The target is a bacterial rhodanese domain-containing protein.

Target sequence: MKNSIRALLSIAIAAVAVSACNQQSLVSPHPAITNISVADAYKLYNENLTNMSFIVLDVRKPDEFSGGHITGAVNLNYQDPLFQQNAAALDKSKVYLVYCKAGTRSAKASEAMANMGFKKIYNMTGGFDSWSASGYPSEK

Starting design, a 93-residue minibinder: EEEEQRRAARRLERSIKMKQAARFIYQIAITAIELLEVLAGSGSGDDDDDDRREREELAREYMRQIAKDIGQLMLLIIELIADLAEEAEEERQ

The two are predicted to dock like this:
């Protein structure tokens, strides 16, 4: 009788944990945003080198960008007070690969862009730190 | 001001085109290296006729890819030159 109550409590705790985990994995970001690893971003990048509707967007500060960035990336500083104004000039129908140094600024920039009506955004987690550590193509 | 916003948008669009050109150059360099590797293999002398034909066909495909990418790169450069010329004419008025 005591073992049955502990078994029921264990099942209930596991069910709550599974529900919380499933709720967290089912609570996705904005549908326009896909979070991808640096390795998957590199594959996507190479598949789209000549795709004029694919934009690589570096949302770091200008001095970080000048110190090294993904080959062919465009800089649009997320910490600029005018970021949303500046991003409004971009073609929202294109596909964007968005990155920063480590992933925090690019996650925020991606949410802002999605709220502005951007159709497809890939947020590269791990940022330029992981890209450059992997030896992937960079320029100054 | 709205005038500064318009100039900033034009600079951003130009930057996008310039950065796209850099990616075309990178793709061309990759394909050129792959072509050189294929051509270096064709000099071995140990290959049968089927292997040689397969390498020659692959080399032709790489050359076609390079030519296509150069053509698209040249179109981008022409667009950039036209944009700069139009801006210079607007400033003289």
């Amino acid at each position: 009788m005591k073992n049955s109550i502990r078994a029921l409590l264990s099942i209930a705790i596991a069910a709550v944990a599974v529900s919380a985990c499933n709720q967290q994995s089912l609570v996705s970001p904005h549908p326009a945003i896909t979070n991808i690893s640096v390795a998957d971003a590199y594959k996507l990048y190479n598949e789209n080198l000549t795709n004029m509707s694919f934009i690589v967007l570096d949302v770091r500060k200008p001095d970080e960008f000048s110190g090294g960035h993904i080959t062919g990336a465009v800089n649009l500083n997320y910490q600029d007070p005018l970021f949303q104004q500046n991003a409004a000039a971009l073609d929202k129908s294109k596909v964007y690969l968005v990155y920063c140094k480590a992933g925090t600024r690019s996650a925020k920039a991606s949410e802002a862009m999605a709220n502005m009506g951007f159709k497809k955004i890939y947020n590269m987690t791990g940022g330029f730190d992981s890209w450059s550590a992997s030896g992937y193509p960079s320029e100054k | 001001e709205e005038e500064e916003q318009r100039r900033a948008a034009r600079r951003l669009e130009r930057s996008i085109k310039m950065k796209q050109a850099a990616r075309f150059i990178y793709q061309i360099a990759i394909t050129a290296i792959e072509l050189l590797e294929v051509l270096a293999g064709s000099g071995s002398g140990d290959d049968d006729d089927d292997d040689r034909r397969e390498r020659e066909e692959l080399a032709r495909e790489y050359m076609r890819q390079i030519a296509k990418d150069i053509g698209q790169l040249m179109l981008l450069i022409i667009e950039l030159i036209a944009d700069l010329a139009e801006e210079a004419e607007e400033e003289r008025q």

The site spans helices, strands and loops of the target. It includes a largely hydrophobic patch around Y45, L49, M52 and F54, a stretch at G72 and V74 near the acidic E139, and an area around L76, Q85 and L90. The binder meets it mainly with its first helix. Every structure and effect described here is predicted, and none rests on a binding measurement. All edits are in the binder, and each step is made from, and compared with, the best design so far.

Step 1 is Y26V+E61L. Y26 lies against target Y45, L49 and P137, while E61, on the second helix, has no steady target contact. The modelled interface deteriorates sharply, and no reliable binding pose emerges. Valine may be too short to replace the aromatic ring, though the effects of the two edits cannot be separated.

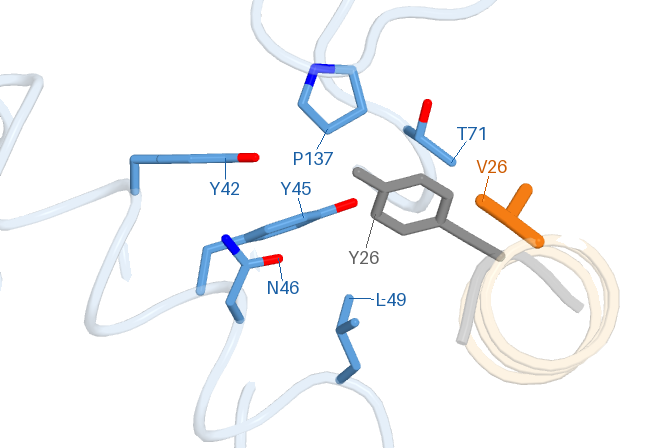
Y26V overlaid on the earlier pose near target Y45, L49 and P137, with the old side chain gray, the new one orange and target residues blue. The close-ups each come from a single predicted structure, whose polar contacts are dashed; some don't hold up in repeat predictions, and the text doesn't count them.

Step 2 tries Q20Y+E61L. Q20 hydrogen-bonds to the backbone of target L49 and touches target M52; E61 has no regular partner. The pair is predicted to be very damaging. The binder can no longer be placed with confidence, perhaps because a bulky tyrosine fits poorly against this loop.

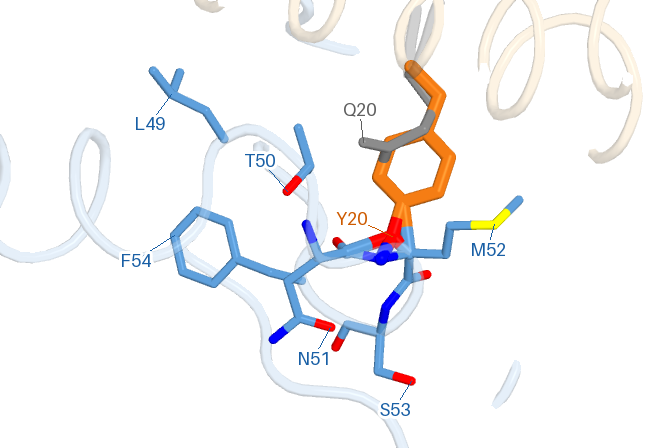
Q20Y beside target L49, T50, N51 and M52.

Step 3, E13N+E61L, changes two glutamates that make no lasting contact with the target. It is predicted to weaken binding. N13 only grazes target A89, L61 stays out of contact, and binder Q5 loses its hydrogen bond to target Q85. These contacts explain little. E61L is common to all three steps so far and could contribute to each setback.

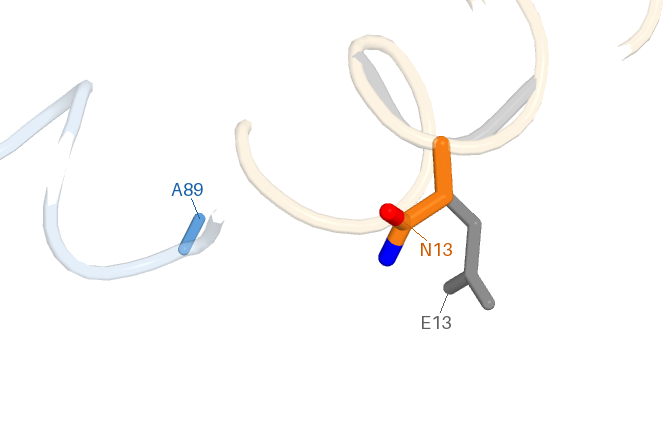
E13N near target A89.

Step 4 makes K19R+F24M. K19 forms a salt bridge with target E139, hydrogen-bonds to target H69 and runs along target G72, A73 and V74. F24 rests on target T50 and M52. Predicted binding weakens greatly, with no dependable pose to show why. Preserving charge at one position and hydrophobicity at the other is evidently not enough.

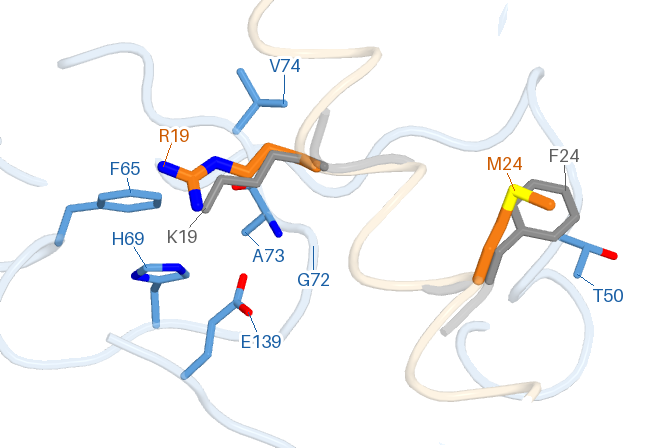
K19R+F24M with target T50, H69, V74 and E139.

Step 5 is Q5Y+F24Y. Q5 hydrogen-bonds to target Q85, and F24 covers target T50 and M52. The modelled interface becomes much worse. Y5 keeps the hydrogen bond and also leans on target Q85, whereas Y24 retains target T50 but loses M52. The added hydroxyl may be unwelcome near methionine, although Y5 could share the blame.

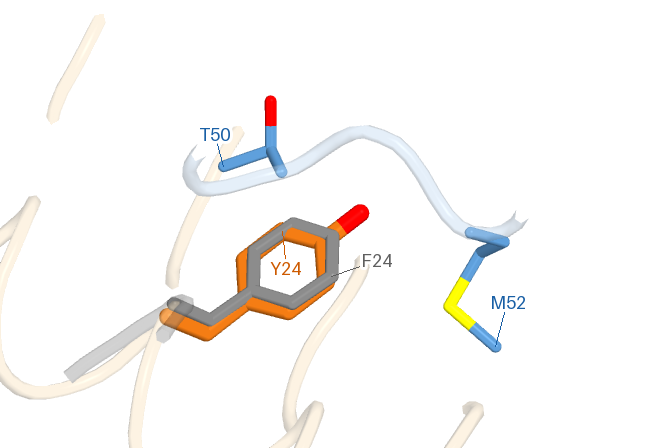
F24Y by target T50 and M52, with the old binder overlaid on the new pose.

Step 6 brings F24K+I30A, replacing the ring that sits on target T50 and M52 and an isoleucine that just brushes target L49. This is predicted to be severely damaging. No trustworthy pose results; a plausible cause is putting a charge where a nonpolar side chain met the target's methionine.

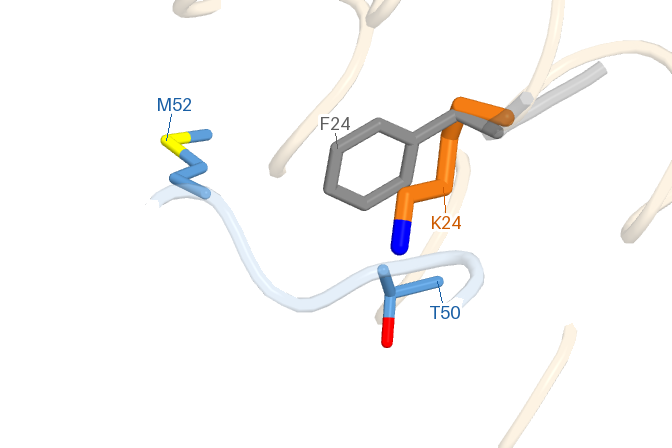
F24K overlaid on the earlier pose, next to target T50 and M52.

Step 7 tests I16A+A22Y. I16 contacts target V74, and A22 lies at the fringe of target T71, G72 and E139. The modelled interface deteriorates heavily, leaving the binder's placement uncertain. Alanine probably gives up a useful hydrophobic contact, and tyrosine may add crowding.

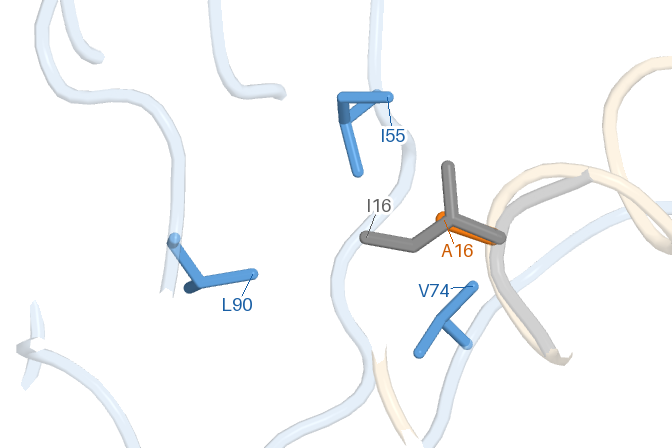
I16A overlaid on the earlier pose, facing target I55, V74 and L90.

Step 8 is K19Q+E57R. K19 has its polar links to target H69 and E139, while E57, on the second helix, has no steady partner. Binding is predicted to weaken. Q19 still lies along target G72, A73 and V74 but makes neither link, and the hydrogen bonds from binder Q5 and Q20 also disappear. Losing these polar contacts without replacement is a likely cause.

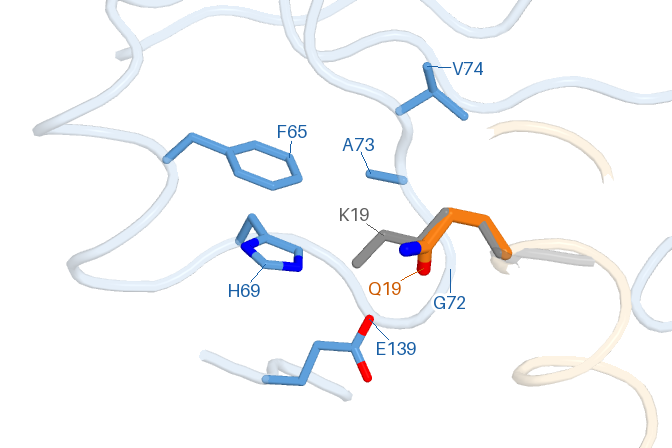
K19Q among target H69, G72, V74 and E139.

Step 9, Q27N+L76V, shortens two side chains. Q27 touches target L49 and T50, and binder L76 reaches target M52 from the second helix. The pair is predicted to be highly damaging. N27 keeps both neighbours, but V76 hardly reaches target M52, and the hydrogen bond from binder Q20 moves from the backbone of target L49 to that of M52. Looser packing around the methionine may be responsible.

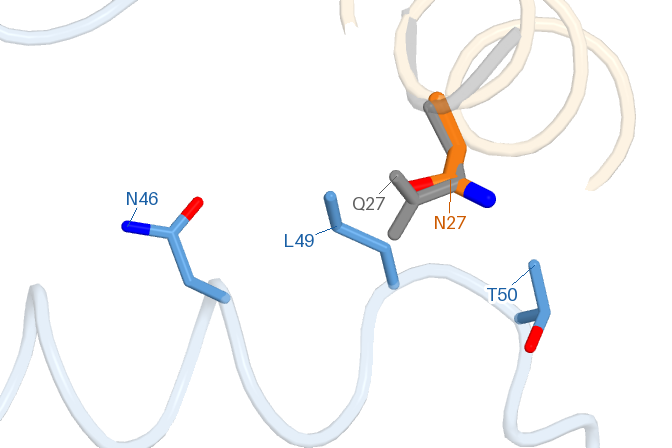
Q27N beside target N46, L49 and T50.

Step 10 combines K19Q+Q20I. K19 engages target H69 and E139, and Q20 bonds to the backbone of target L49. A large deterioration of the modelled interface follows. Q19 now hydrogen-bonds to the backbone of target V56 and G72, and I20 meets target M52 and I55, but binder Y26 loses target Y45 and P137. The helix seems to shift, gaining contacts that do not repay those it gives up.

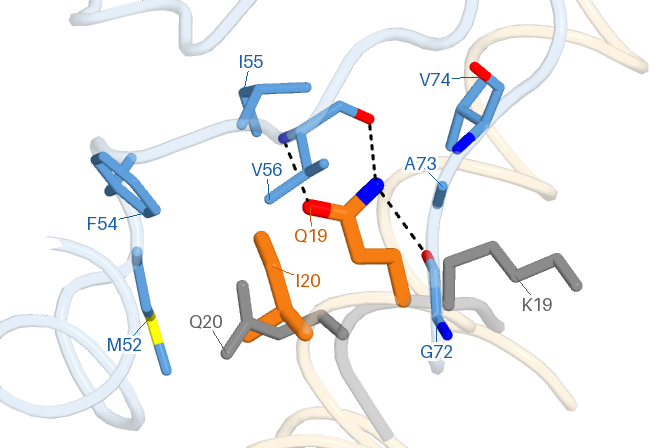
K19Q+Q20I with target M52, I55, V56 and G72.

Step 11 is A22R+A29K. A22 only skims target T71, G72 and E139, and A29 has no steady contact. The modelled interface improves. R22 reaches target E139 and forms a salt bridge, K29 stays free, and binder Q5 loses its hydrogen bond to target Q85. The new charge pair is the likeliest reason for the gain, though neither edit is tested alone. Both carry forward in the best design so far.

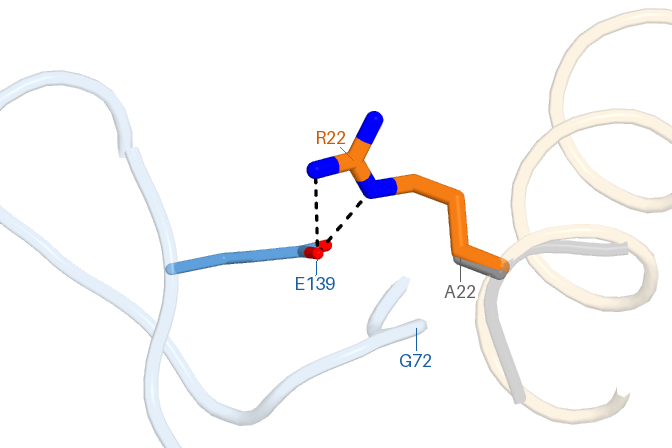
A22R near target G72 and E139.

Step 12 tries A9V+K19N. A9 lightly touches target A89, and K19 still holds target H69 and E139. The edits are predicted to weaken binding. V9 makes fuller contact with target A89, while N19 trades both of lysine's polar links for a hydrogen bond to the backbone of target A73. That may be a poor return for burying an amide.

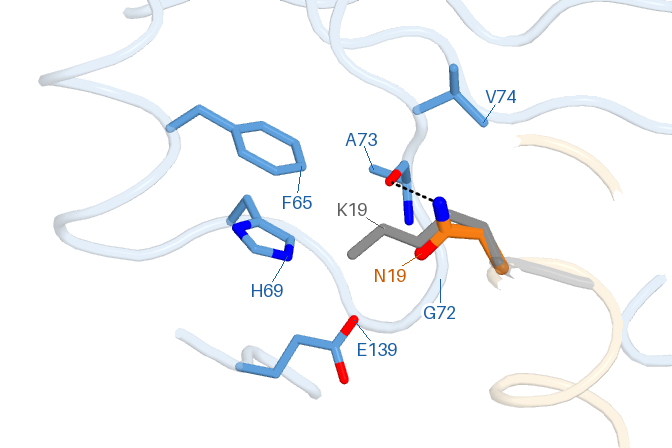
K19N among target H69, A73, V74 and E139.

Step 13 makes S15V+R23K. S15 grazes target V74. R23 hydrogen-bonds to the backbone of target L49, N51 and F54 and lies against target L49, F54 and G72. The pair is predicted to be tolerated, with about the same result as the best design so far, and is not kept. V15 still only grazes target V74. K23 touches target Y45 and L49 but bonds only to target F54, while binder Q20 switches to the backbone of target M52 and F54, which may compensate.

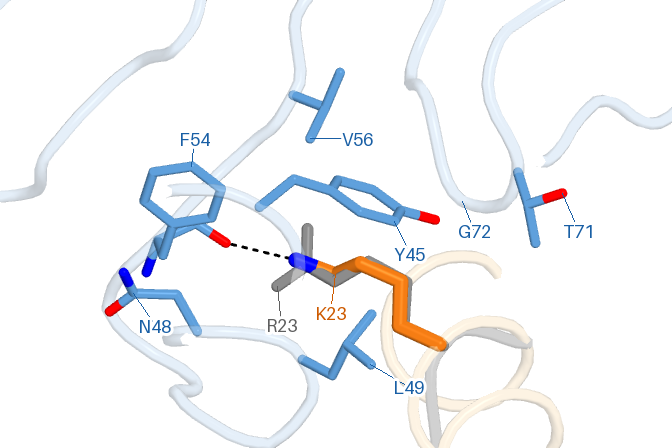
R23K with target Y45, L49, F54 and G72.

Step 14 is K19G+F24I. K19 spans target G72, A73 and V74 and links to target H69 and E139; F24 sits on target T50 and M52. The combination is predicted to be advantageous and becomes the best design so far. G19 scarcely touches the target, and I24 keeps both of the ring's partners. The hydrogen bond from binder Q20 moves to the backbone of target M52, and binder Q72, on the second helix, gains one to the backbone of target T50. Smaller side chains may let the binder settle differently while R22 continues to pair with target E139, but neither edit can be credited alone.

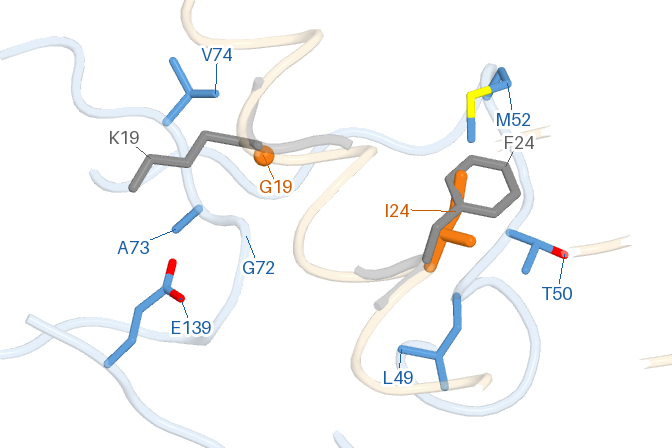
K19G+F24I with target T50, M52, G72 and E139.

Step 15 tests S15I+I16F. S15 is in marginal contact with target V74, and I16 presses on it. Binding is predicted to weaken substantially. Yet I15 now packs against target V74, and F16 reaches target I55, L57, V74 and L90. Meanwhile binder R23 loses its bond to the backbone of target L49, and binder Q20 reverts from target M52 to L49. The extra bulk probably disturbs the fit further along the helix.

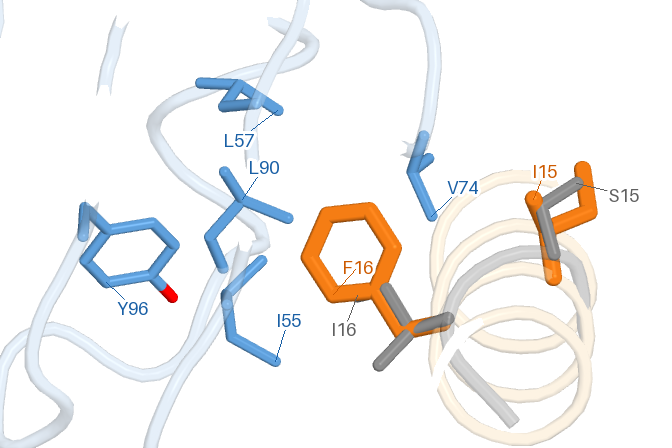
S15I+I16F facing target I55, L57, V74 and L90.

Step 16 is G19E+R23Q. G19 just brushes target G72, while R23 lies on target Y45, L49 and F54 and bonds to the backbone of target L49, N51 and F54. The modelled interface deteriorates drastically, and no convincing pose is found. Glutamate may be repelled by target E139, and the shorter, neutral glutamine may not reach the backbone as arginine and lysine do.

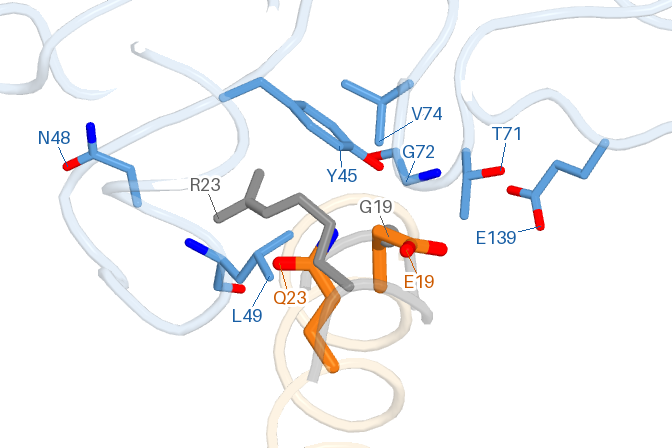
G19E+R23Q with target Y45, L49, G72 and E139.

The best design overall comes from step 14 and carries K19G+A22R+F24I+A29K. It is predicted to bind more strongly than the starting design, and its interface is modelled with confidence.

Final sequence: EEEEQRRAARRLERSIKMGQARRIIYQIKITAIELLEVLAGSGSGDDDDDDRREREELAREYMRQIAKDIGQLMLLIIELIADLAEEAEEERQ

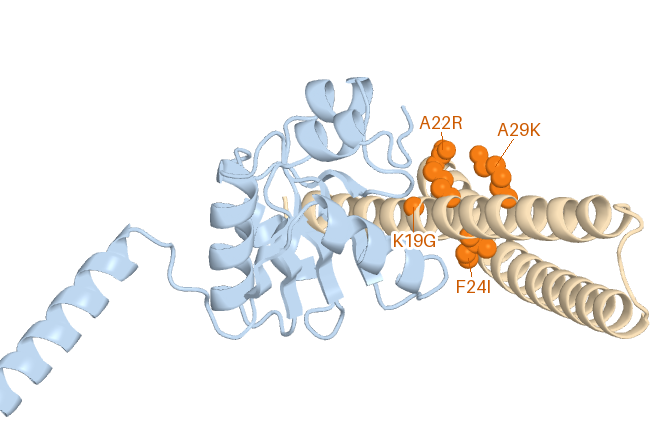
The whole final complex, with the target pale blue, the binder pale orange and side chains that differ from the start as orange spheres.

The predictions favor a binder whose first helix combines well-fitted hydrophobic contacts with hydrogen bonds to the target's backbone. For packing, binder L12 meets target L76 and L90, I16 meets target V74, I24 meets target T50 and M52, Y26 meets target Y45, L49 and P137, and Q27 meets target L49 and T50. The backbone bonds come from binder Q20, Q72 and a long, basic residue at position 23, where lysine is tolerated in place of arginine alongside S15V. Binder Q5 bonds to target Q85, and R22 gives target E139 a positive partner. With R22 present, glycine at binder position 19 and isoleucine at 24 are favored together.

Because the edits all come in pairs, the cautions about individual binder positions are inferences. The predictions disfavor shortening I16, Y26, Q27 or L76, enlarging positions 15 and 16 together, and replacing Q20 with tyrosine or isoleucine. They also disfavor the variants with methionine, tyrosine or lysine at 24, or with arginine, glutamate or an amide at 19. Against this target, extra contacts do not appear to help when they displace the packing and backbone bonds around its Y45 and L49.